# Mutating a minibinder against Clostridioides difficile alanine racemase

The target, alanine racemase (possibly just one domain): MYPRLEIDIEKLKHNAKLISQMCHERNIKISFVTKSFCAQKEVVKAICSEGIDHIADSRIQNLKNLQDINLPKILIRIPMLSELEEVINYCDISFNSELGTIKKLNELCESKNIIHKIVLMFDLGDLREGYFYEEDFFIM

The 74-residue starting binder: MIEEKAGKAKTKEAKKLLAEMFLEYAKGDEEKKKAAADFKKALESSDDFELQEDENGEKTIFLDLPPFSALVKS

Structure prediction before any mutation:
Amino acid sequence: MYPRLEIDIEKLKHNAKLISQMCHERNIKISFVTKSFCAQKEVVKAICSEGIDHIADSRIQNLKNLQDINLPKILIRIPMLSELEEVINYCDISFNSELGTIKKLNELCESKNIIHKIVLMFDLGDLREGYFYEEDFFIM
Amino acid sequence: MIEEKAGKAKTKEAKKLLAEMFLEYAKGDEEKKKAAADFKKALESSDDFELQEDENGEKTIFLDLPPFSALVKS
């Protein structure tokens, strides 16, 4: 629909500021889901500079490519066990619901002295709720 | 199946919440009302966002790029 996207960075920053202000006035945090836009770092940086609280993506590689942006990174899916080292390296927060995964994640975080936060997902019939849960996996 | 239902419900609820926030923000200001209408239209065309709530009642809205661009084209 917009093959020659005329991205006006200052207008994007304005909109990000407006949206984040309206969300924050209501105690709502806002996360930017990067998807395929992770390769357009100038766009991502412009949006993230104006009060955005997190960067989110379902692909760890996308979050890895955005490590130079100093915002928490959220993996918005339940990781596989084989992915957990990448998760603690490139994500600050991940969605989780399985005890086995959470236990292994805790073991890895403890062994590397890394703090990783989880969002616990509950399946409540027709309505699915996710809790954004901050948990220190090191109890010292 | 269950994930699809929950996602659609959260997406619809989040779109309504954001639209209501913009309308309240724009109350009494005609230029803000136009921006709010444009934003609401962009949200209605997007399927890629949802609302999450933490244990303290704090909500997080996940948005992709199209809603951010909609407010610029006035």
């Amino acid at each position: 629909m917009y093959p020659r996207l005329e991205i006006d960075i200052e207008k994007l920053k304005h909109n990000a500021k407006l949206i984040s202000q309206m969300c924050h006035e209501r105690n709502i945090k806002i996360s930017f889901v990067t998807k395929s836009f992770c390769a357009q770092k100038e766009v991502v940086k412009a949006i993230c500079s104006e009060g955005i609280d997190h960067i989110a993506d379902s692909r760890i590689q996308n979050l890895k490519n955005l490590q130079d942006i100093n915002l928490p990174k959220i993996l918005i899916r339940i990781p596989m066990l084989s992915e957990l080292e990448e998760v603690i390296n490139y994500c600050d927060i991940s969605f989780n619901s399985e005890l086995g995964t959470i236990k292994k994640l805790n073991e890895l975080c403890e062994s590397k002295n890394i703090i990783h936060k989880i969002v616990l997902m509950f399946d409540l019939g027709d309505l699915r709720e996710g809790y954004f849960y901050e948990e220190d996996f090191f109890i010292m | 199946m269950i994930e699809e239902k929950a996602g659609k419900a959260k997406t619809k609820e989040a779109k309504k919440l954001l639209a209501e926030m913009f309308l309240e923000y724009a109350k009494g200001d005609e230029e803000k009302k136009k921006a709010a209408a444009d934003f609401k239209k962009a949200l209605e065309s997007s399927d890629d966002f949802e609302l999450q709530e933490d244990e303290n009642g704090e909500k997080t809205i996940f948005l992709d790029l199209p809603p951010f661009s909609a407010l610029v084209k006035s």

In the starting complex, binder residues 59 to 63 paired as a strand with target residues 29 to 33. The following loop put binder Phe68 among hydrophobic target side chains, while the binder's first helix lay against target Leu18, Met22 and Arg26. Every structure and binding effect here was computed, not measured.

## Methionine in place of Phe68 and Lys73

The first candidate made two mutations. Binder Phe68 had packed against target Ala16, Ile19, Ile30, Phe32, Ile47 and Ile52, while binder Lys73 had no steady contact. When it came to this pair, predicted binding got worse. No reliable pose emerged. Losing the ring was the likelier cause, though neither mutation was tried alone.

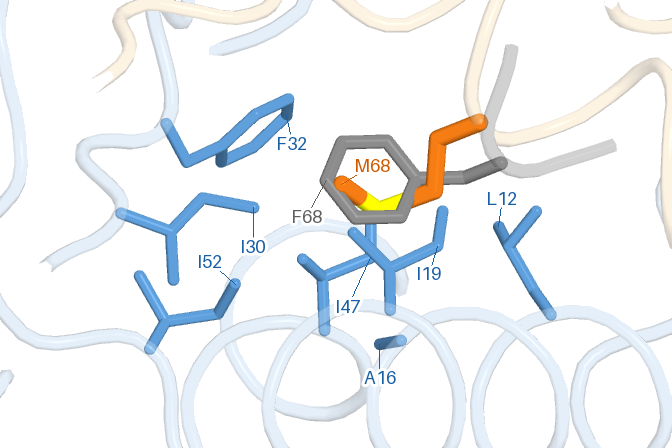
Methionine (orange) in place of Phe68 (gray), with target residues including Ile19, Phe32 and Ile47 in blue. Dashes in these pictures mark polar contacts in a single prediction; the text counts only contacts that most of the models share.

## Serine in place of Ala6

Binder Ala6, in the first strand, had rested on target Arg128. Under serine, predicted affinity held about steady, so the change was dropped. Serine lay against target Leu127 instead, apparently trading one small contact for another.

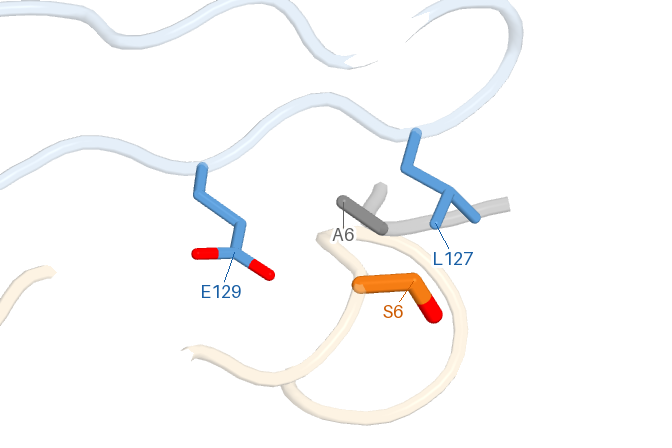
Serine in place of Ala6 near target Leu127 and Glu129, with the old binder overlaid on the new pose.

## Glutamate in place of Lys5, glycine in place of Ser69

Binder Lys5 had grazed target Asp126, and binder Ser69 had grazed target Leu12 and Asn15. Relative to the running best, this candidate was modelled as a roughly equivalent binder and was not kept. The pose shifted, glutamate found no steady partner, and glycine retained the light contacts. Probably neither original side chain had contributed much.

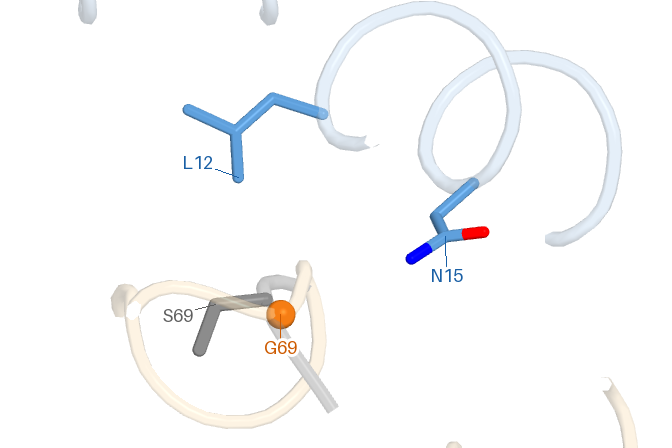
Glycine in place of Ser69, beside target Leu12 and Asn15.

## Glutamate in place of Leu63

Binder Leu63 had packed against target Ile30 and made backbone hydrogen bonds to target Ser31 and Val33. For the glutamate variant, expected binding was far weaker than the running best's. It had no dependable pose, plausibly because a carboxylate is costly to bury against hydrophobic side chains.

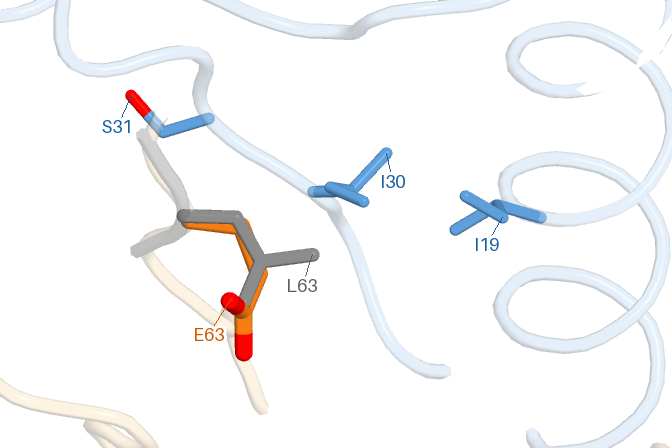
Glutamate in place of Leu63, with target Ile19, Ile30 and Ser31.

## Alanine in place of Gly7, phenylalanine in place of Glu50

Binder Gly7 had no steady contact, and binder Glu50, in the second strand, only brushed target Phe95. In predicted binding, the advantage went to the variant, which became the running best.

Ala7 made a backbone hydrogen bond to target Leu120 and packed against target Met121. Phe50 settled against target Phe95 and Phe132, although binder Glu58 lost its salt bridge to target Lys29. A less flexible strand and a ring on an aromatic patch could both have helped, and their shares could not be separated.

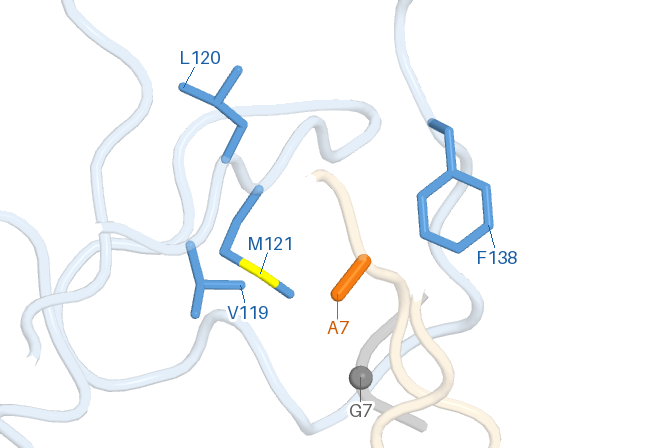
Alanine in place of Gly7 near target Leu120 and Met121, with the old binder overlaid on the new pose.

## Glutamine in place of Ser69

Binder Ser69 now had a backbone hydrogen bond to target Lys11. The glutamine mutation spared predicted affinity but was not retained. Glutamine only skimmed target Ile7, Leu12 and Asn15. Together with the glycine result, this suggested a tolerant position.

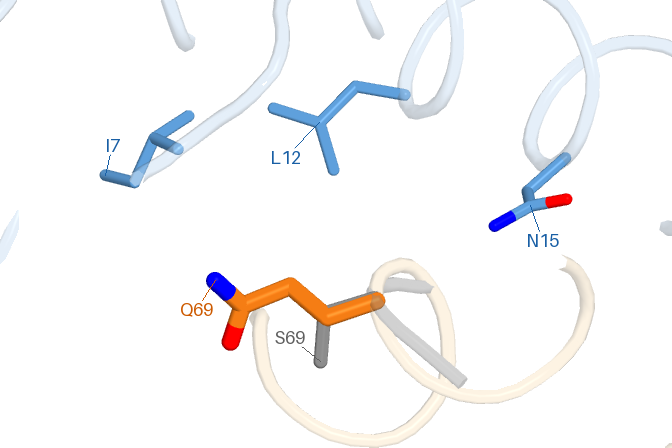
Glutamine in place of Ser69, near target Ile7, Leu12 and Asn15.

## Lysine in place of Thr11

Binder Thr11, in the first helix, had no steady target contact. With lysine there, predicted binding got better, and this became the running best. The lysine had no steady partner either. Elsewhere, binder Glu24 regained its salt bridge to target Arg26, while binder Phe22 left target Leu18 and Ile19. Any benefit was presumably indirect.

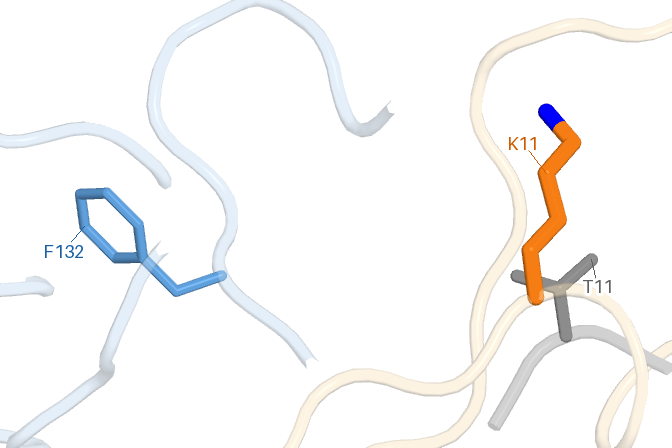
Lysine in place of Thr11, shown with target Phe132.

## Isoleucine in place of Lys59, phenylalanine in place of Leu63

Both binder residues belonged to the paired third strand, Lys59 packing against target Ile28 and Leu63 now against target Ile19. Under these mutations, predicted affinity went down sharply.

The strand's hydrogen bonds survived and Phe63 met target Ile30, but the pose shifted. Binder Met1 and Ile2 lost their hold on target His116, Leu105 and Asn106, and binder Lys34 approached the like-charged target Lys11. The ring may have been too bulky, but Ile59 could also have been responsible.

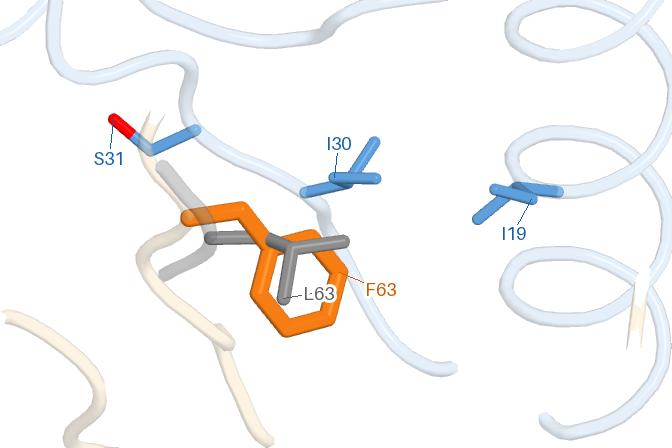
Phenylalanine in place of Leu63, with target Ile19, Ile30 and Ser31.

## Isoleucine in place of Ala9

Binder Ala9 had lightly touched target Met121, Leu127, Phe132 and Tyr133. Isoleucine made an equivalent binder in the prediction and was set aside. It packed against target Phe95, Met121 and Phe132, but binder Thr60 and Leu71 lost contacts, perhaps cancelling the gain.

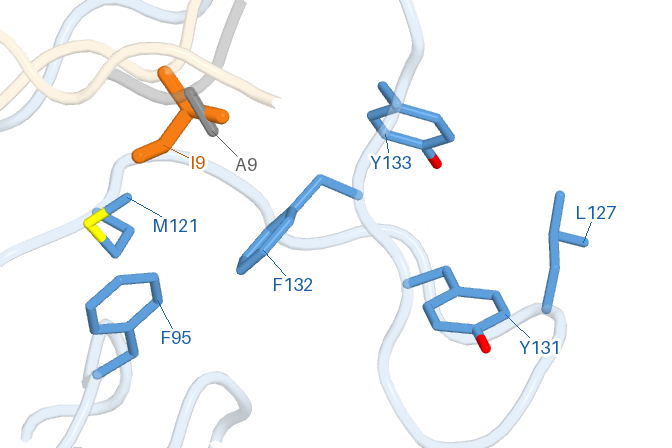
Isoleucine in place of Ala9, among target residues including Phe95, Met121 and Phe132.

## Tryptophan in place of Glu24

Binder Glu24 had formed the salt bridge with target Arg26. For the tryptophan variant, expected binding was weaker than the running best's. The ring hardly reached the arginine, so it probably offered too little to replace the charge pair.

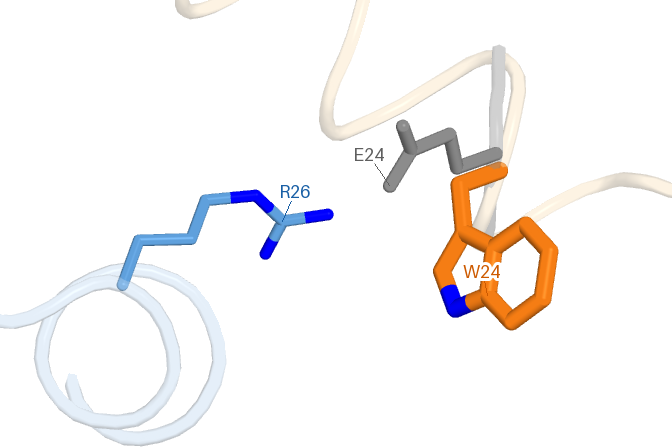
Tryptophan in place of Glu24, beside target Arg26.

## Leucine in place of Met21, arginine in place of Glu24

Binder Met21 had packed against target Met22, Cys23 and Arg26, next to binder Glu24's salt bridge. Here the running best held a large advantage in predicted binding. Leucine lost the cysteine contact, and the new arginine found no steady partner. Putting a positive charge near target Arg26 likely hurt, though the leucine may have added to the loss.

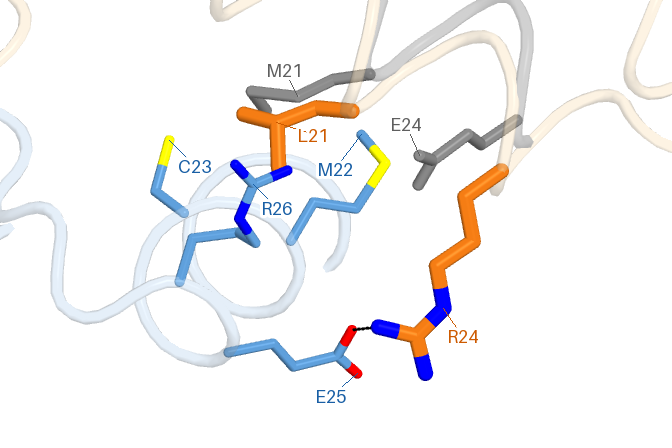
Leucine in place of Met21 and arginine in place of Glu24, with target Met22, Cys23, Glu25 and Arg26.

## Leucine in place of Ala9, glutamine in place of Ile61

Binder Ala9 had made only glancing contacts, whereas binder Ile61 packed against target Ile28 and hydrogen-bonded through its backbone to target Lys29 and Ser31. These mutations severely compromised predicted affinity.

In a shifted pose, Leu9 reached target Gly130 and Phe132, while Gln61 kept the backbone bonds but lost the packing. Since position 9 had tolerated isoleucine, the polar glutamine was the stronger suspect.

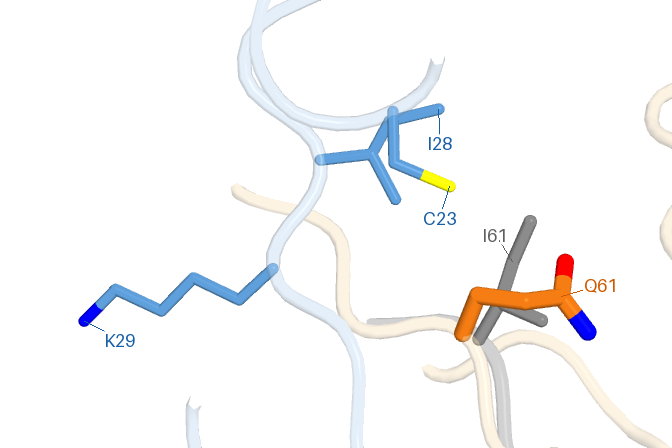
Glutamine in place of Ile61, with target Cys23, Ile28 and Lys29.

## Phenylalanine in place of Lys59, methionine in place of Phe68

Binder Lys59 had rested on target Ile28, and binder Phe68 had occupied its hydrophobic pocket. When it came to this pair, predicted binding got much worse.

Phe59 lost the Ile28 contact, and Met68 packed only against target Phe32 and Ile47. The pose moved, and binder Met1 and Ile2 again lost contacts. An underfilled pocket would fit both Met68 candidates, although each carried a second mutation.

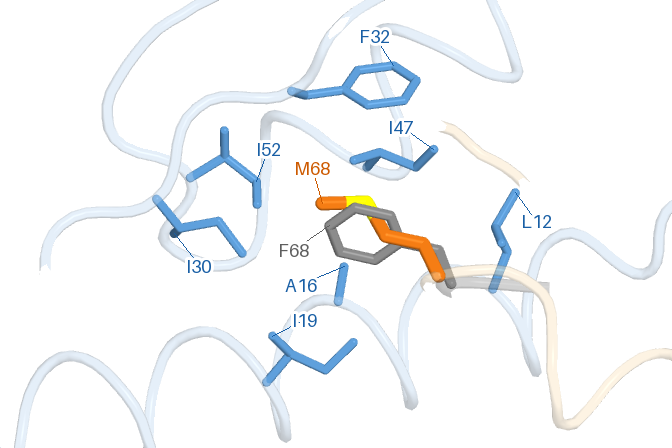
Methionine in place of Phe68, amid target residues including Ile19, Phe32 and Ile47.

## Alanine in place of Lys10

Binder Lys10, at the end of the first strand, had just brushed target Tyr133. Under alanine, predicted affinity went down. Alanine had no steady contact, the pose shifted, and binder Met1 and Ile2 lost contacts. The lysine's faint touch did not explain so distant an effect.

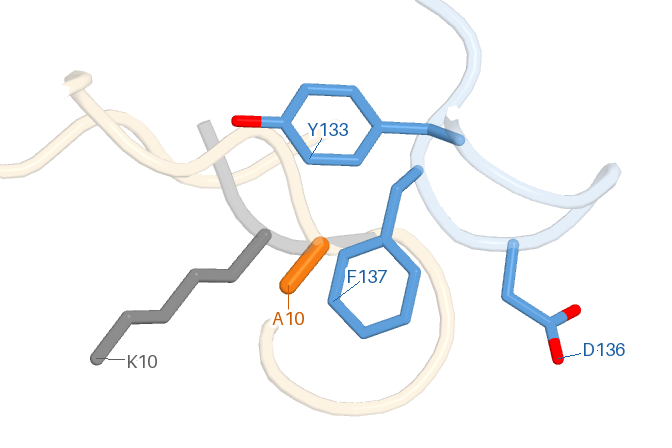
Alanine in place of Lys10, near target Tyr133, Asp136 and Phe137.

## Aspartate in place of Glu4 and Ala7

Binder Glu4 had packed against target Ile118 and Leu120, and binder Ala7 had a backbone bond to that leucine. Relative to the running best, this candidate was modelled as a far poorer binder. Neither aspartate held a steady contact, and binder Met1 and Ile2 slipped as the pose changed. Aspartate is short, charged and a poor strand former, so either mutation could have disrupted the pairing.

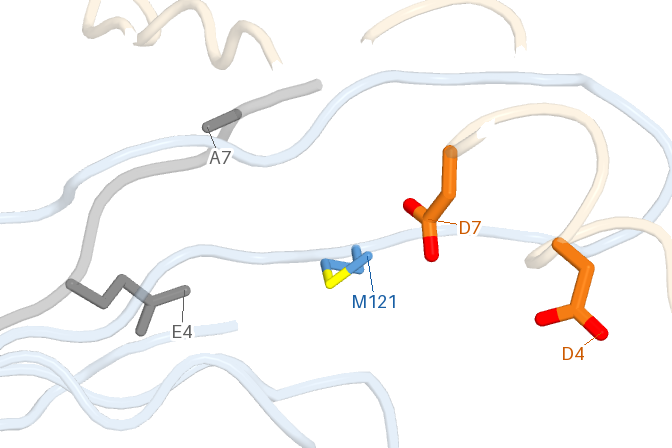
Aspartate in place of Glu4 and Ala7 near target Met121, with the old binder overlaid on the new pose.

## Lysine in place of Ala6

Binder Ala6 by now rested on target Phe137. For the lysine variant, expected binding was on par with the running best's, and alanine stayed. Lysine packed against target Leu120. As with serine, the position seemed undemanding.

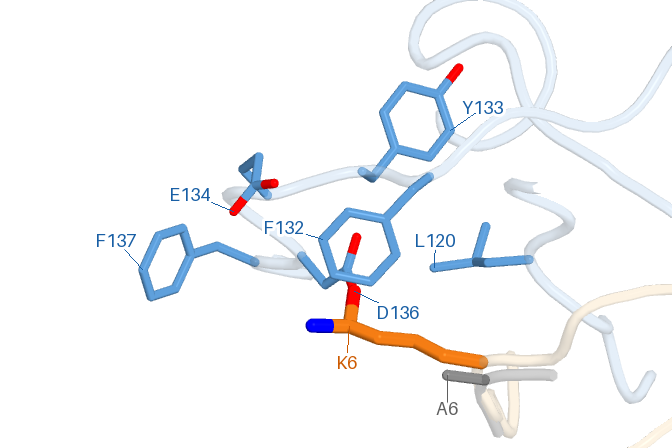
Lysine in place of Ala6, with target residues including Leu120 and Phe137.

## Arginine in place of Ile61

Binder Ile61 had packed against target Ile28 from the middle of the paired strand. In predicted binding, the advantage went overwhelmingly to the running best. No credible pose was found. This lone mutation supported the suspicion about glutamine: the position seemed to need a hydrophobic side chain.

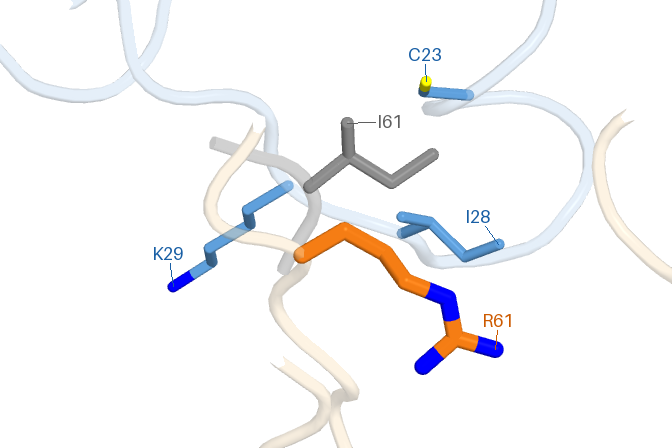
Arginine in place of Ile61, with target Cys23, Ile28 and Lys29.

## Serine in place of Lys10

Binder Lys10 had only its light touch on target Tyr133. The serine mutation boosted predicted affinity and was kept. Serine had no steady contact, but in the shifted pose binder Phe39 packed against target Ile19, and binder Leu71 moved from target Asn15 to Asp8. The contacts did not explain why serine helped where alanine hurt.

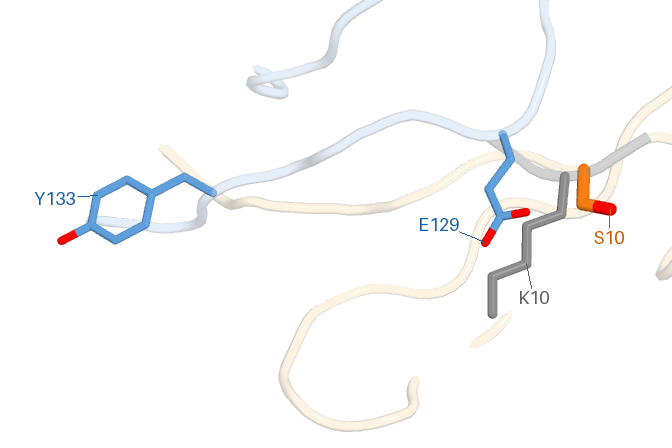
Serine in place of Lys10, near target Glu129 and Tyr133.

## What the predictions favor

The best design overall carried Ala7, Ser10, Lys11 and Phe50, and was predicted to bind far better than the start, with a confidently modelled interface.

Its sequence: MIEEKAAKASKKEAKKLLAEMFLEYAKGDEEKKKAAADFKKALESSDDFFLQEDENGEKTIFLDLPPFSALVKS

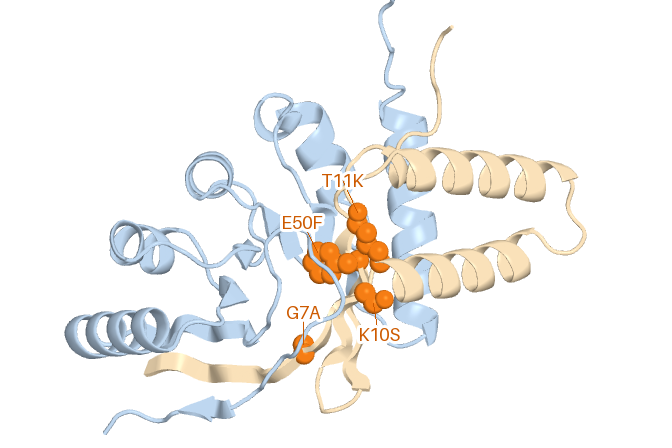
The final complex, with the target pale blue, the binder pale orange and side chains that differ from the start as orange spheres.

The predictions favor a binder that pairs with two target strands: binder residues 59 to 63 with target 29 to 33, and binder residues 1 to 5 with target 114 to 120. They favor aliphatic side chains at binder 61 and 63, and an acid at binder 24 facing target Arg26. With less certainty, because the mutations came in pairs, they favor phenylalanine in the pocket at binder 68 and against target Phe95 at binder 50.

Binder positions 6 and 69 look tolerant, and Ser10 and Lys11 seem to help indirectly. The things to avoid are charge at binder 61 or 63, loss of the Arg26 salt bridge, and probably aspartates in the first strand. Changes that loosened binder Met1 and Ile2 also consistently came with weaker predicted binding.